# Fitting an antibody to the helices of a DUF465 protein

The surface covered here is a stretch of helices where charged side chains lie among hydrophobic ones. It belongs to a DUF465 domain-containing protein from Rhodobacterales, and the binder is an antibody Fv. All structures and effects on binding are computed, not measured.

Target sequence: MSHVPHELADEFPHAGPALHELRQTNTHAARLMDEYHEINRTLHRVETNVEPMCDVEALRLRKMRMTLKDEIARLLRDHAPA

Starting antibody: VH: QVQLVQSGAEVKKPGSSVKVSCKASGGTLSGYAISWVRQAPGQGLEWMGGIIPEFDNINYAQKFQGRVTITADESTSTAYMELSSLRSEDTAVYYCARYGFLERLKLSYVWGKGTTVTVSS VL: QSVLTQPPSVSAAPGQKVTISCSGSSSNMEGKYVSWYQQLPGTAPKLLIYDNNNRASGIPDRFSGSKSGTSATLGITGLQTGDEADYYCGTGEGLLTLTGVFGGGTKLTVL

Here is the predicted structure of the unmutated complex.
């Protein structure tokens, strides 16, 4: 079983408890994390040659993943007291 | 506040196609998804599909797969829905709705006023 | 695919509370996010509640939503005559599909 790169735990090391709490207390954040996971799983299948995808579409998905990561990062910062 | 301005009513014959436009007047499509929902006379709401224009990420309801094409033009802040092979059952009001999915856009969800499409022979 | 079940109608007097239920199969409800819409006669729907329990912008706190298992509930307190409308639940997932399946609608009458 290969490691799936770009999981939220990998992108935010040491933030596991905060990610968990954010998910439990903010349903909007939970929805963003679910979408991140689905896109990341799709990109992993593409990158390991399990699912065909053209380069343009893969780049669009990578851009979407990055946008979601940035938004989750902002929500993590706002979750903790200033 | 943004308004979604939809194209005007259409009367179509069976077997033809219709293309409805939805312009985000006073707004943008970046950071938003656009959904298309229809409502036949006296009936409930039915989701047809949606697009995230920034990423050209598109999903169609299975019922409409193969007959619906959803597109968008970010430069004009306009989304389009085209439904082909029209039947009398496609007579409905067609709504677009814009959903903000980023926190900075604070969950703005706005509906257009609808476009009446009548399919009659 | 299964339809979300709502009561066809509910009624209550001004000032009272009403609840509107929405239930469905596991495939339509579990792991999905519930939204609620108000449709006044002759108008486009308006979002009331998204992501199970979040009020849309400008929606007063007398509107509330909850979800448990395969069931969701819209609560309306302090009923006003202006609340007479059709109310729809819906479920969706991901960013594209805020609502991909709608319930059949509930007509609220304020008597």
């Amino acid at each position: 079983m290969s490691h799936v790169p770009h999981e939220l735990a990998d992108e935010f090391p040491h933030a596991g408890p905060a990610l968990h709490e954010l998910r439990q207390t903010n349903t909007h954040a939970a929805r963003l994390m679910d979408e991140y996971h689905e896109i990341n799983r799709t990109l992993h299948r593409v990158e390991t040659n399990v699912e065909p995808m053209c380069d343009v579409e893969a780049l669009r998905l990578r851009k979407m993943r990055m946008t979601l990561k940035d938004e989750i990062a902002r929500l993590l910062r706002d979750h903790a007291p200033a | 506040q943004v308004q979604l301005v939809q194209s005007g009513a259409e009367v179509k014959k069976p077997g033809s196609s219709v293309k409805v436009s939805c312009k985000a007047s006073g707004g943008t499509l970046s950071g938003y998804a656009i959904s298309w929902v229809r409502q036949a006379p006296g009936q409930g709401l039915e989701w047809m599909g949606g697009i995230i224009p920034e990423f050209d990420n598109i999903n169609y309801a299975q019922k409409f797969q193969g007959r619906v094409t959803i597109t968008a033009d970010e430069s004009t802040s306009t989304a389009y829905m085209e439904l082909s092979s029209l039947r009398s059952e496609d007579t409905a009001v067609y709504y677009c709705a814009r959903y903000g999915f980023l926190e900075r856009l604070k969950l703005s969800y706005v509906w257009g006023k609808g476009t009446t499409v009548t399919v009659s022979s | 695919q299964s339809v979300l079940t709502q009561p066809p109608s509910v009624s209550a007097a001004p000032g009272q509370k009403v609840t509107i239920s929405c239930s469905g199969s596991s495939s339509n409800m579990e792991g999905k996010y519930v939204s609620w819409y108000q449709q006044l006669p002759g108008t486009a729907p308006k979002l009331l509640i998204y992501d199970n329990n979040n009020r849309a912008s400008g929606i007063p706190d007398r509107f509330s939503g909850s979800k448990s298992g395969t069931s969701a509930t819209l609560g309306i307190t302090g009923l006003q005559t202006g609340d007479e409308a059709d109310y729809y639940c819906g479920t969706g997932e991901g960013l594209l599909t805020l609502t991909g399946v709608f319930g059949g609608g509930t007509k609220l009458t304020v008597l």

H: and L: mark the antibody's heavy and light chains, each numbered sequentially; residues without a prefix are the target's. Each design edits the parent sequence, the best so far, and is compared with it.

## 1. L:Asn53 to Ser

The starting antibody has no reliable pose, so the contacts of L:Asn53 in CDR-L2 are unknown. Is the Ser variant a stronger or weaker binder?

Result: Neither; it is predicted to be about on par. Serine finds no lasting contact, and the parent sequence stays.

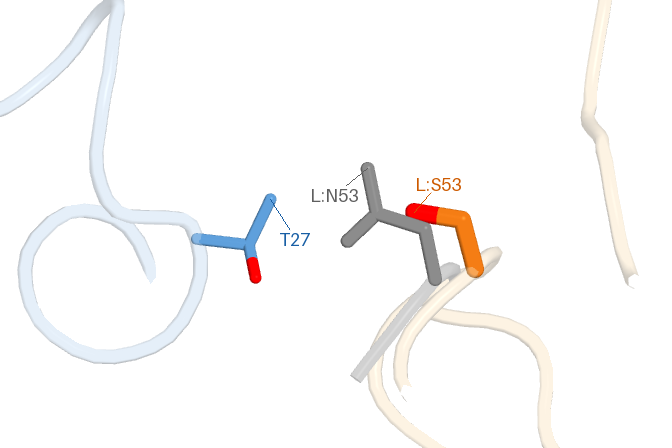
L:Asn53 to Ser near Thr27, with the old side chain gray, the new one orange and target residues blue. Here and below, any dashes link polar atoms that lie close in one sampled model; some don't hold up in repeat predictions, and the text doesn't count them.

## 2. L:Asn54 to Ile

The neighboring asparagine's contacts are also unknown. What happens to binding with Ile there?

Result: Predicted binding increases. Isoleucine packs against His28, probably giving the ring a useful nonpolar surface. The edit carries forward.

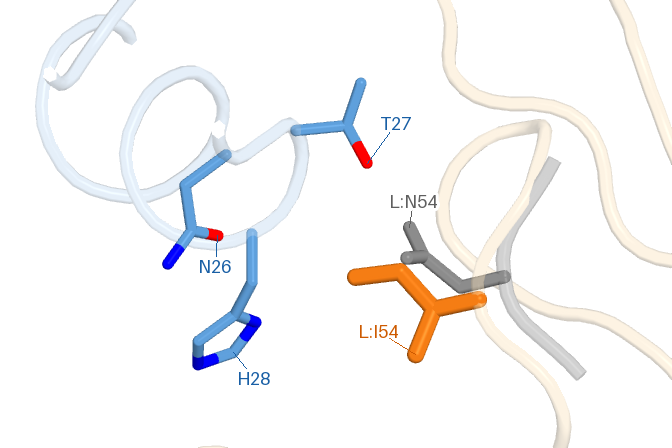
L:Asn54 to Ile beside Asn26, Thr27 and His28.

## 3. H:Asn57 to Lys, H:Leu107 to Ile

H:Asn57 in CDR-H2 rests on Met64, while H:Leu107 in CDR-H3 has no steady partner. In which direction do these edits push binding?

Result: Upward, by prediction. H:Lys57 has no stable contact, but H:Ile107 reaches His28 and L:Leu96 now meets Ile39. Added packing may help, though neither edit can be credited alone. Both are kept.

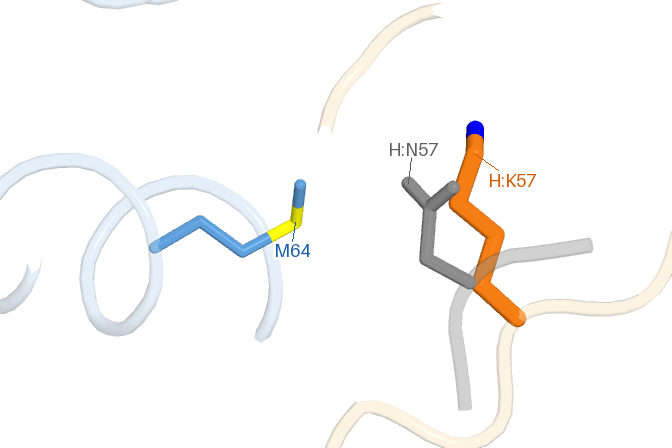
H:Asn57 to Lys near Met64.

## 4. H:Phe55 to Leu, L:Asp51 to Arg

H:Phe55 lies against Lys63, Met64 and Thr67. L:Asp51 touches Thr27, hydrogen-bonds to His28 and forms a salt bridge with Arg31. Does replacing them weaken binding?

Result: Yes, predicted binding drops sharply, and no dependable pose remains. Charge reversal beside Arg31 and loss of the aromatic ring are both plausible causes.

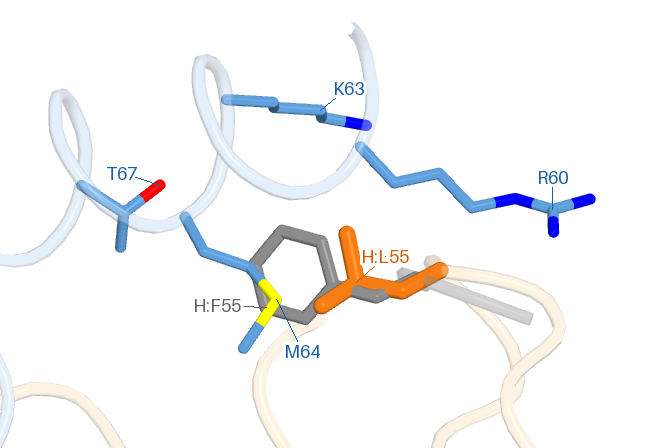
H:Phe55 to Leu, overlaid on the earlier pose, with Arg60, Lys63, Met64 and Thr67.

## 5. L:Asp51 to His, L:Leu95 to Tyr, L:Thr97 to His

L:Asp51 pairs with Arg31. In CDR-L3, L:Leu95 packs against Leu68 and L:Thr97 grazes Glu35. How do the edits affect recognition?

Result: Predicted recognition suffers badly, with no trustworthy pose. Losing the negative charge or crowding CDR-L3 with rings could each be responsible.

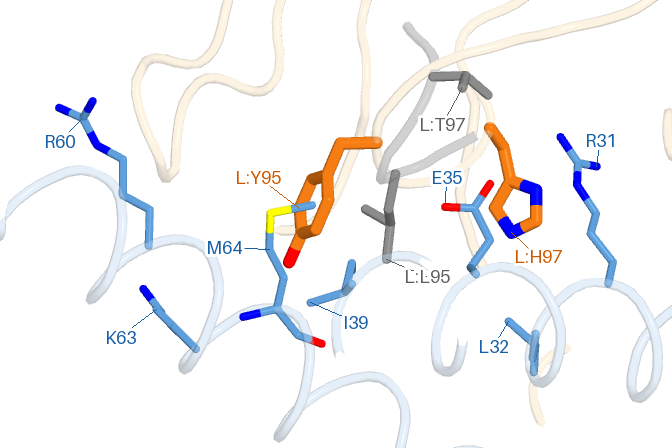
L:Leu95 to Tyr and L:Thr97 to His, overlaid on the earlier pose, near Arg31, Leu32, Glu35, Ile39 and Met64.

## 6. H:Arg104 to Tyr, L:Asn52 to Gln, L:Thr97 to Asp

H:Arg104 lies against the like-charged Arg74 and bonds to Glu71 through a backbone hydrogen bond. L:Asn52 brushes Thr27, and L:Thr97 brushes Glu35. Is this variant stronger or weaker?

Result: Much weaker in the model, which cannot place it confidently. Aspartate may repel Glu35, or the arginine may matter despite its neighbor's charge.

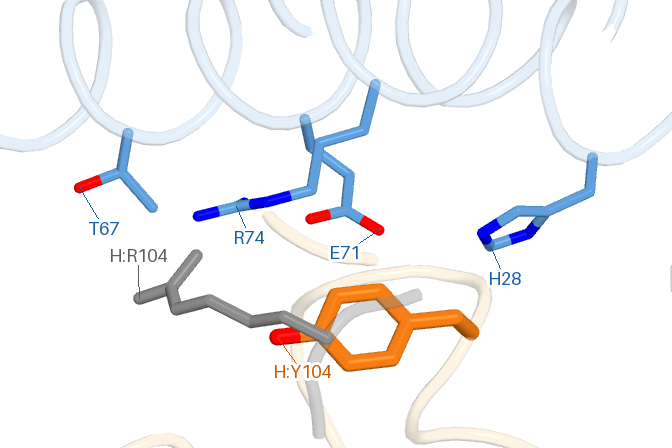
H:Arg104 to Tyr, overlaid on the earlier pose, with His28, Thr67, Glu71 and Arg74.

## 7. H:Phe101 to Tyr, H:Leu102 to Lys, L:Glu93 to Tyr

H:Phe101 contacts His28 and Leu32, H:Leu102 rests on Glu71, and L:Glu93 has a backbone hydrogen bond with Arg31. What happens to binding?

Result: Computed binding increases. H:Tyr101 packs against Thr67, H:Lys102 stays on Glu71, and L:Tyr93 only skims Arg31 and Glu35. Lysine may suit its acidic neighbor better, although no salt bridge appears and its effect is not isolated. All three edits carry forward.

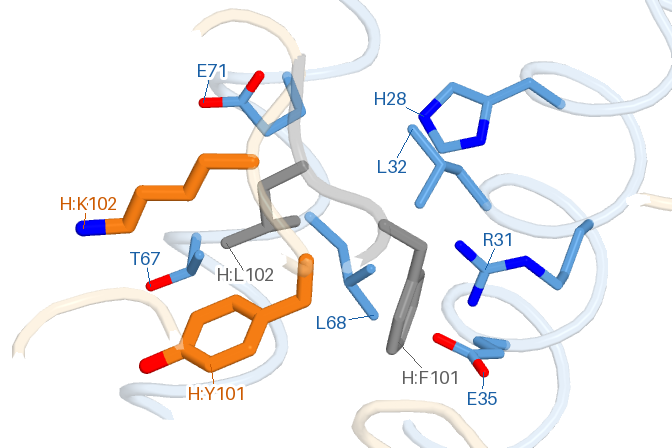
H:Phe101 to Tyr and H:Leu102 to Lys near His28, Leu32, Thr67 and Glu71.

## 8. L:Tyr33 to Ser, L:Leu95 to Phe

L:Tyr33 in CDR-L1 packs against and hydrogen-bonds to Arg31 and Asp34. L:Leu95 touches Leu68 and has a backbone hydrogen bond with Glu35. Which way does binding move?

Result: Steeply downward in the prediction, leaving the pose uncertain. Serine is probably too short to replace tyrosine, and phenylalanine may fit poorly beside Leu68.

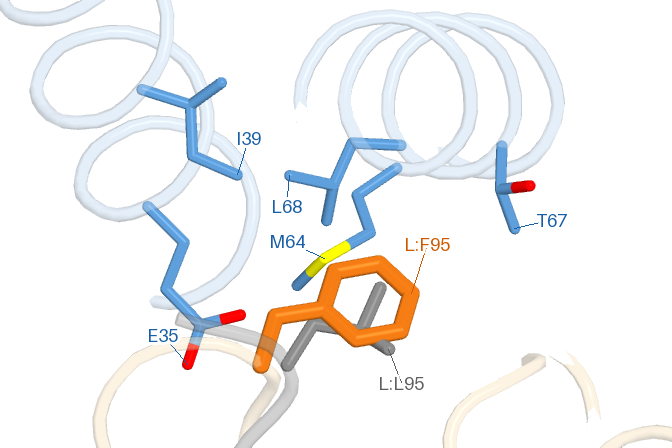
L:Leu95 to Phe among Glu35, Ile39, Met64, Thr67 and Leu68.

## 9. L:Tyr33 to Asn, L:Asn53 to Pro, L:Tyr93 to Lys

L:Tyr33 spans Arg31 and Asp34, L:Asn53 now hydrogen-bonds to Thr27, and L:Tyr93 is barely engaged. Do these edits weaken binding?

Result: Yes, greatly, according to the model. L:Lys93 gains a salt bridge with Glu38, but L:Asn33 keeps only packing on Arg31, L:Pro53 leaves Thr27 and L:Asp51 loses His28. The lost contacts seem to outweigh the new charge pair.

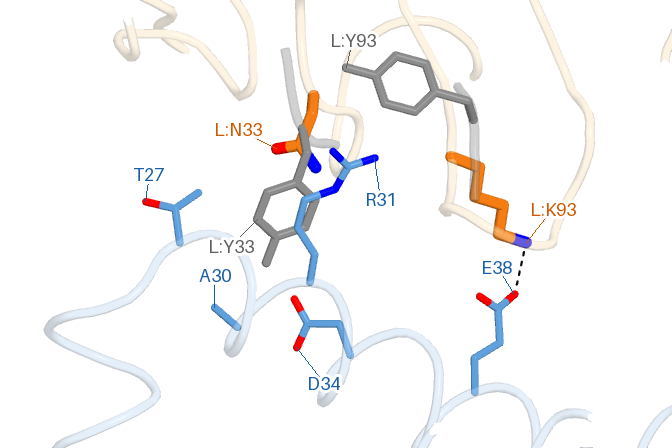
L:Tyr33 to Asn and L:Tyr93 to Lys near Arg31, Asp34 and Glu38.

## 10. H:Tyr109 to Asp, L:Tyr93 to Pro, L:Gly94 to Ser

H:Tyr109 has no steady contact, and both light-chain residues lightly touch Arg31 and Glu35. What becomes of recognition?

Result: It looks essentially the same in the model. The new residues touch little or nothing. Elsewhere H:Lys57 pairs with Glu57 and L:Leu96 reaches Leu61, while L:Asp51 loses His28, so gains and losses may cancel. The parent sequence stays.

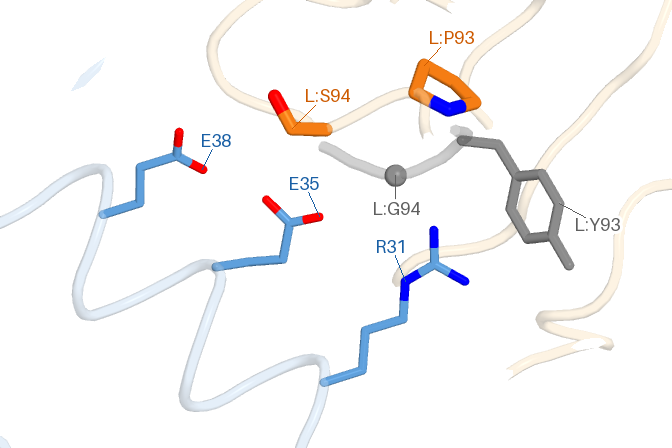
L:Tyr93 to Pro and L:Gly94 to Ser beside Arg31, Glu35 and Glu38.

## 11. L:Asn53 to Phe, L:Ile54 to Tyr

L:Asn53 hydrogen-bonds to Thr27, and L:Ile54 packs against His28. Does the aromatic pair make a stronger or weaker binder?

Result: A far weaker one is predicted. The pose shifts, both rings merely graze Thr27, and H:Lys102 leaves Glu71. This edge may lack room for so much bulk.

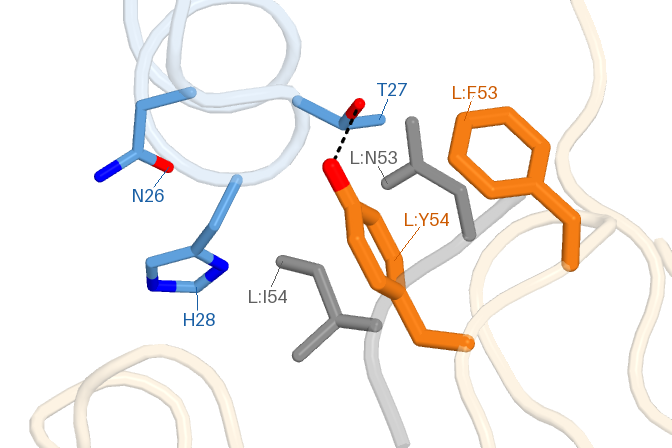
L:Asn53 to Phe and L:Ile54 to Tyr near Asn26, Thr27 and His28.

## 12. H:Ala33 to Val, L:Ile54 to Asn, L:Tyr93 to Pro, L:Gly94 to Ser

H:Ala33 in CDR-H1 has no steady contact, L:Ile54 rests on His28, and L:Tyr93 and L:Gly94 skim Arg31 and Glu35. What happens to binding?

Result: Predicted binding increases. L:Asn54 hydrogen-bonds to Thr27, L:Pro93 makes a backbone hydrogen bond with Arg31, and L:Ser94 brushes Glu35 and Glu38. H:Val33 stays unengaged. The Glu57 and Leu61 contacts of design 10 return, but the same CDR-L3 edits brought no net gain there, so context probably matters. All four edits are kept.

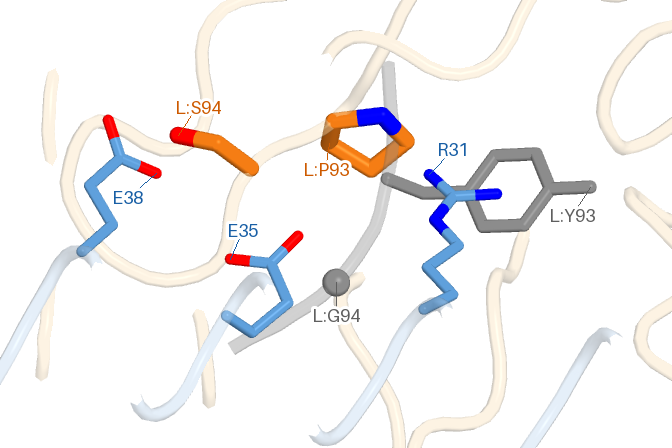
L:Tyr93 to Pro and L:Gly94 to Ser with Arg31, Glu35 and Glu38.

## 13. H:Tyr101 to Gly

H:Tyr101 now only brushes His28, Leu32, Thr67 and Glu71. In which direction does glycine push binding?

Result: Downward, as modelled. Glycine just grazes His28, while H:Tyr99 loses its packing on Arg31 and H:Lys102 on Glu71. The ring may help hold CDR-H3 in shape.

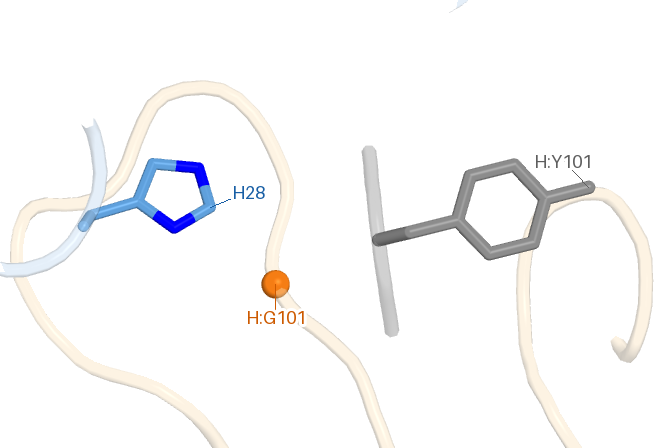
H:Tyr101 to Gly near His28, with the old binder overlaid on the new pose.

## 14. H:Phe55 to Gln

H:Phe55 covers Arg60, Lys63, Met64 and Thr67, with a backbone hydrogen bond to Arg60. Does glutamine weaken binding?

Result: Yes, the model expects it to. Glutamine retains only Met64. A broad ring probably covers methionine and the nonpolar stems of arginine and lysine better.

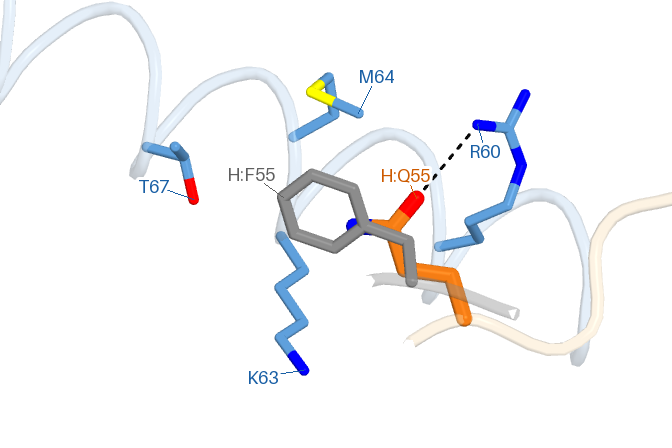
H:Phe55 to Gln against Arg60, Lys63, Met64 and Thr67.

## 15. H:Tyr101 to Leu, H:Leu105 to Gly, L:Gly92 to Phe

H:Tyr101 makes light contacts, H:Leu105 has no steady ones, and L:Gly92 has a backbone hydrogen bond with Arg31. How does recognition respond?

Result: Predicted recognition suffers. H:Leu101 touches only lightly, the other new residues find no partner, and L:Phe92 and L:Pro93 both lack the bonds to Arg31. Phenylalanine may distort CDR-L3, though the heavy-chain edits could contribute.

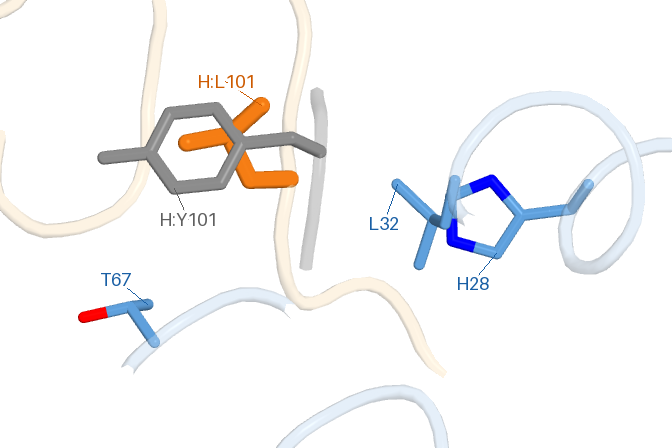
H:Tyr101 to Leu near His28, Leu32 and Thr67.

## 16. L:Leu96 to Asn

L:Leu96 nestles against Glu38, Ile39 and Leu61. Is the Asn variant stronger or weaker?

Result: Far weaker by prediction, with no reliable pose. Asparagine is similar in size but polar, which suggests this spot needs hydrophobic packing.

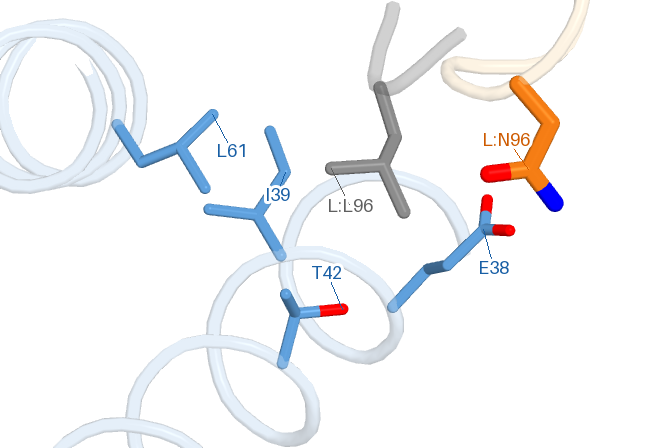
L:Leu96 to Asn, overlaid on the earlier pose, with Glu38, Ile39, Thr42 and Leu61.

## 17. L:Leu95 to Gly

L:Leu95 packs against Glu35 and Leu68, with a backbone hydrogen bond to Glu35. What happens to binding without its side chain?

Result: Computed binding decreases sharply. The pose shifts, glycine barely reaches Arg31 and Glu35, and L:Pro93 loses its bond to Arg31. Leucine probably anchors the loop.

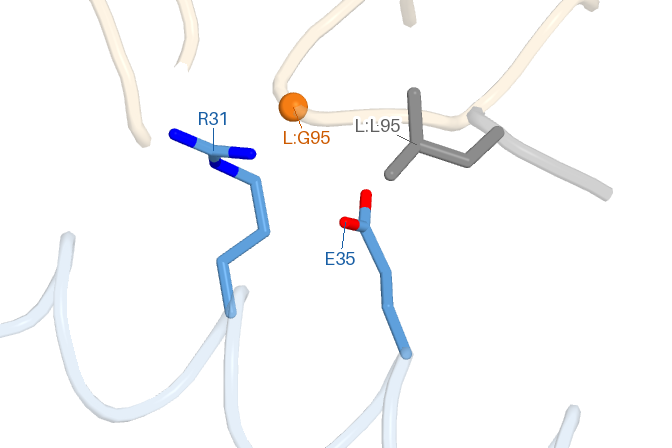
L:Leu95 to Gly near Arg31 and Glu35, with the old binder overlaid on the new pose.

## 18. L:Leu95 to Arg

The same leucine sits between acidic Glu35 and nonpolar Leu68. Which way does arginine push binding?

Result: Far downward in the model, and the pose becomes uncertain. Despite the nearby acid, the site seems to prefer a compact hydrophobic side chain, consistent with the glycine and aromatic variants.

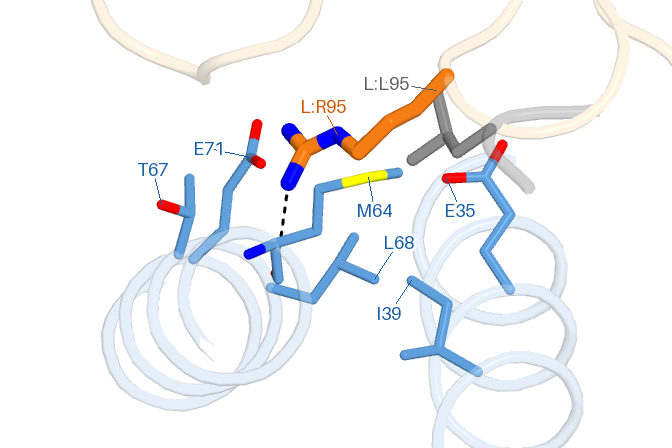
L:Leu95 to Arg among Glu35, Ile39, Met64, Thr67, Leu68 and Glu71.

## What this target wants

Design 12 is the best overall, with a confident modelled interface and far better predicted binding than the start.

Its sequence: VH: QVQLVQSGAEVKKPGSSVKVSCKASGGTLSGYVISWVRQAPGQGLEWMGGIIPEFDKINYAQKFQGRVTITADESTSTAYMELSSLRSEDTAVYYCARYGYKERLKISYVWGKGTTVTVSS VL: QSVLTQPPSVSAAPGQKVTISCSGSSSNMEGKYVSWYQQLPGTAPKLLIYDNNNRASGIPDRFSGSKSGTSATLGITGLQTGDEADYYCGTGPSLLTLTGVFGGGTKLTVL

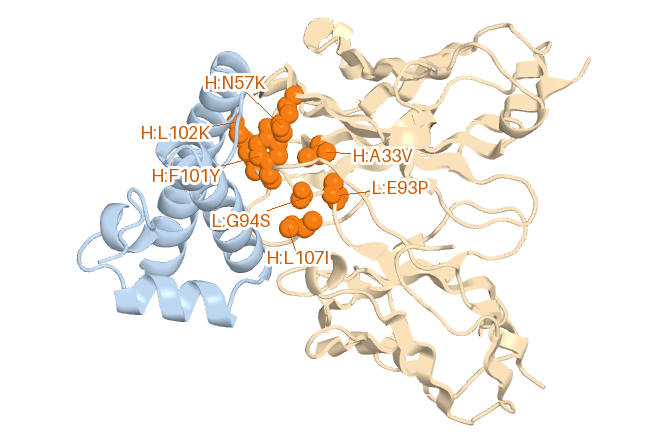
The final complex, with the target pale blue, the binder pale orange and side chains that differ from the start as orange spheres.

The predictions favor hydrophobic anchors: leucine at L:95 against Leu68, leucine at L:96 against Ile39 and Leu61, and phenylalanine at H:55 across Arg60 to Thr67. They also favor an aromatic ring at H:101, despite its light contacts. Single edits support each of these.

Polar contacts surround the anchors. Arg31 pairs with L:Asp51 and hydrogen-bonds to H:Tyr99, L:Gly92 and L:Pro93, while L:Tyr33 bonds to Asp34. H:Lys57 and H:Arg104 form salt bridges with Glu57 and Asp78, and H:Lys102 rests on Glu71. Evidence here is less direct, since these positions were edited only in groups, if at all.

The predictions argue against making the anchors polar or stripping their side chains. More tentatively, they disfavor removing the charge at L:51, shrinking L:Tyr33, and adding aromatic bulk at L:53, L:54, L:92 or L:95.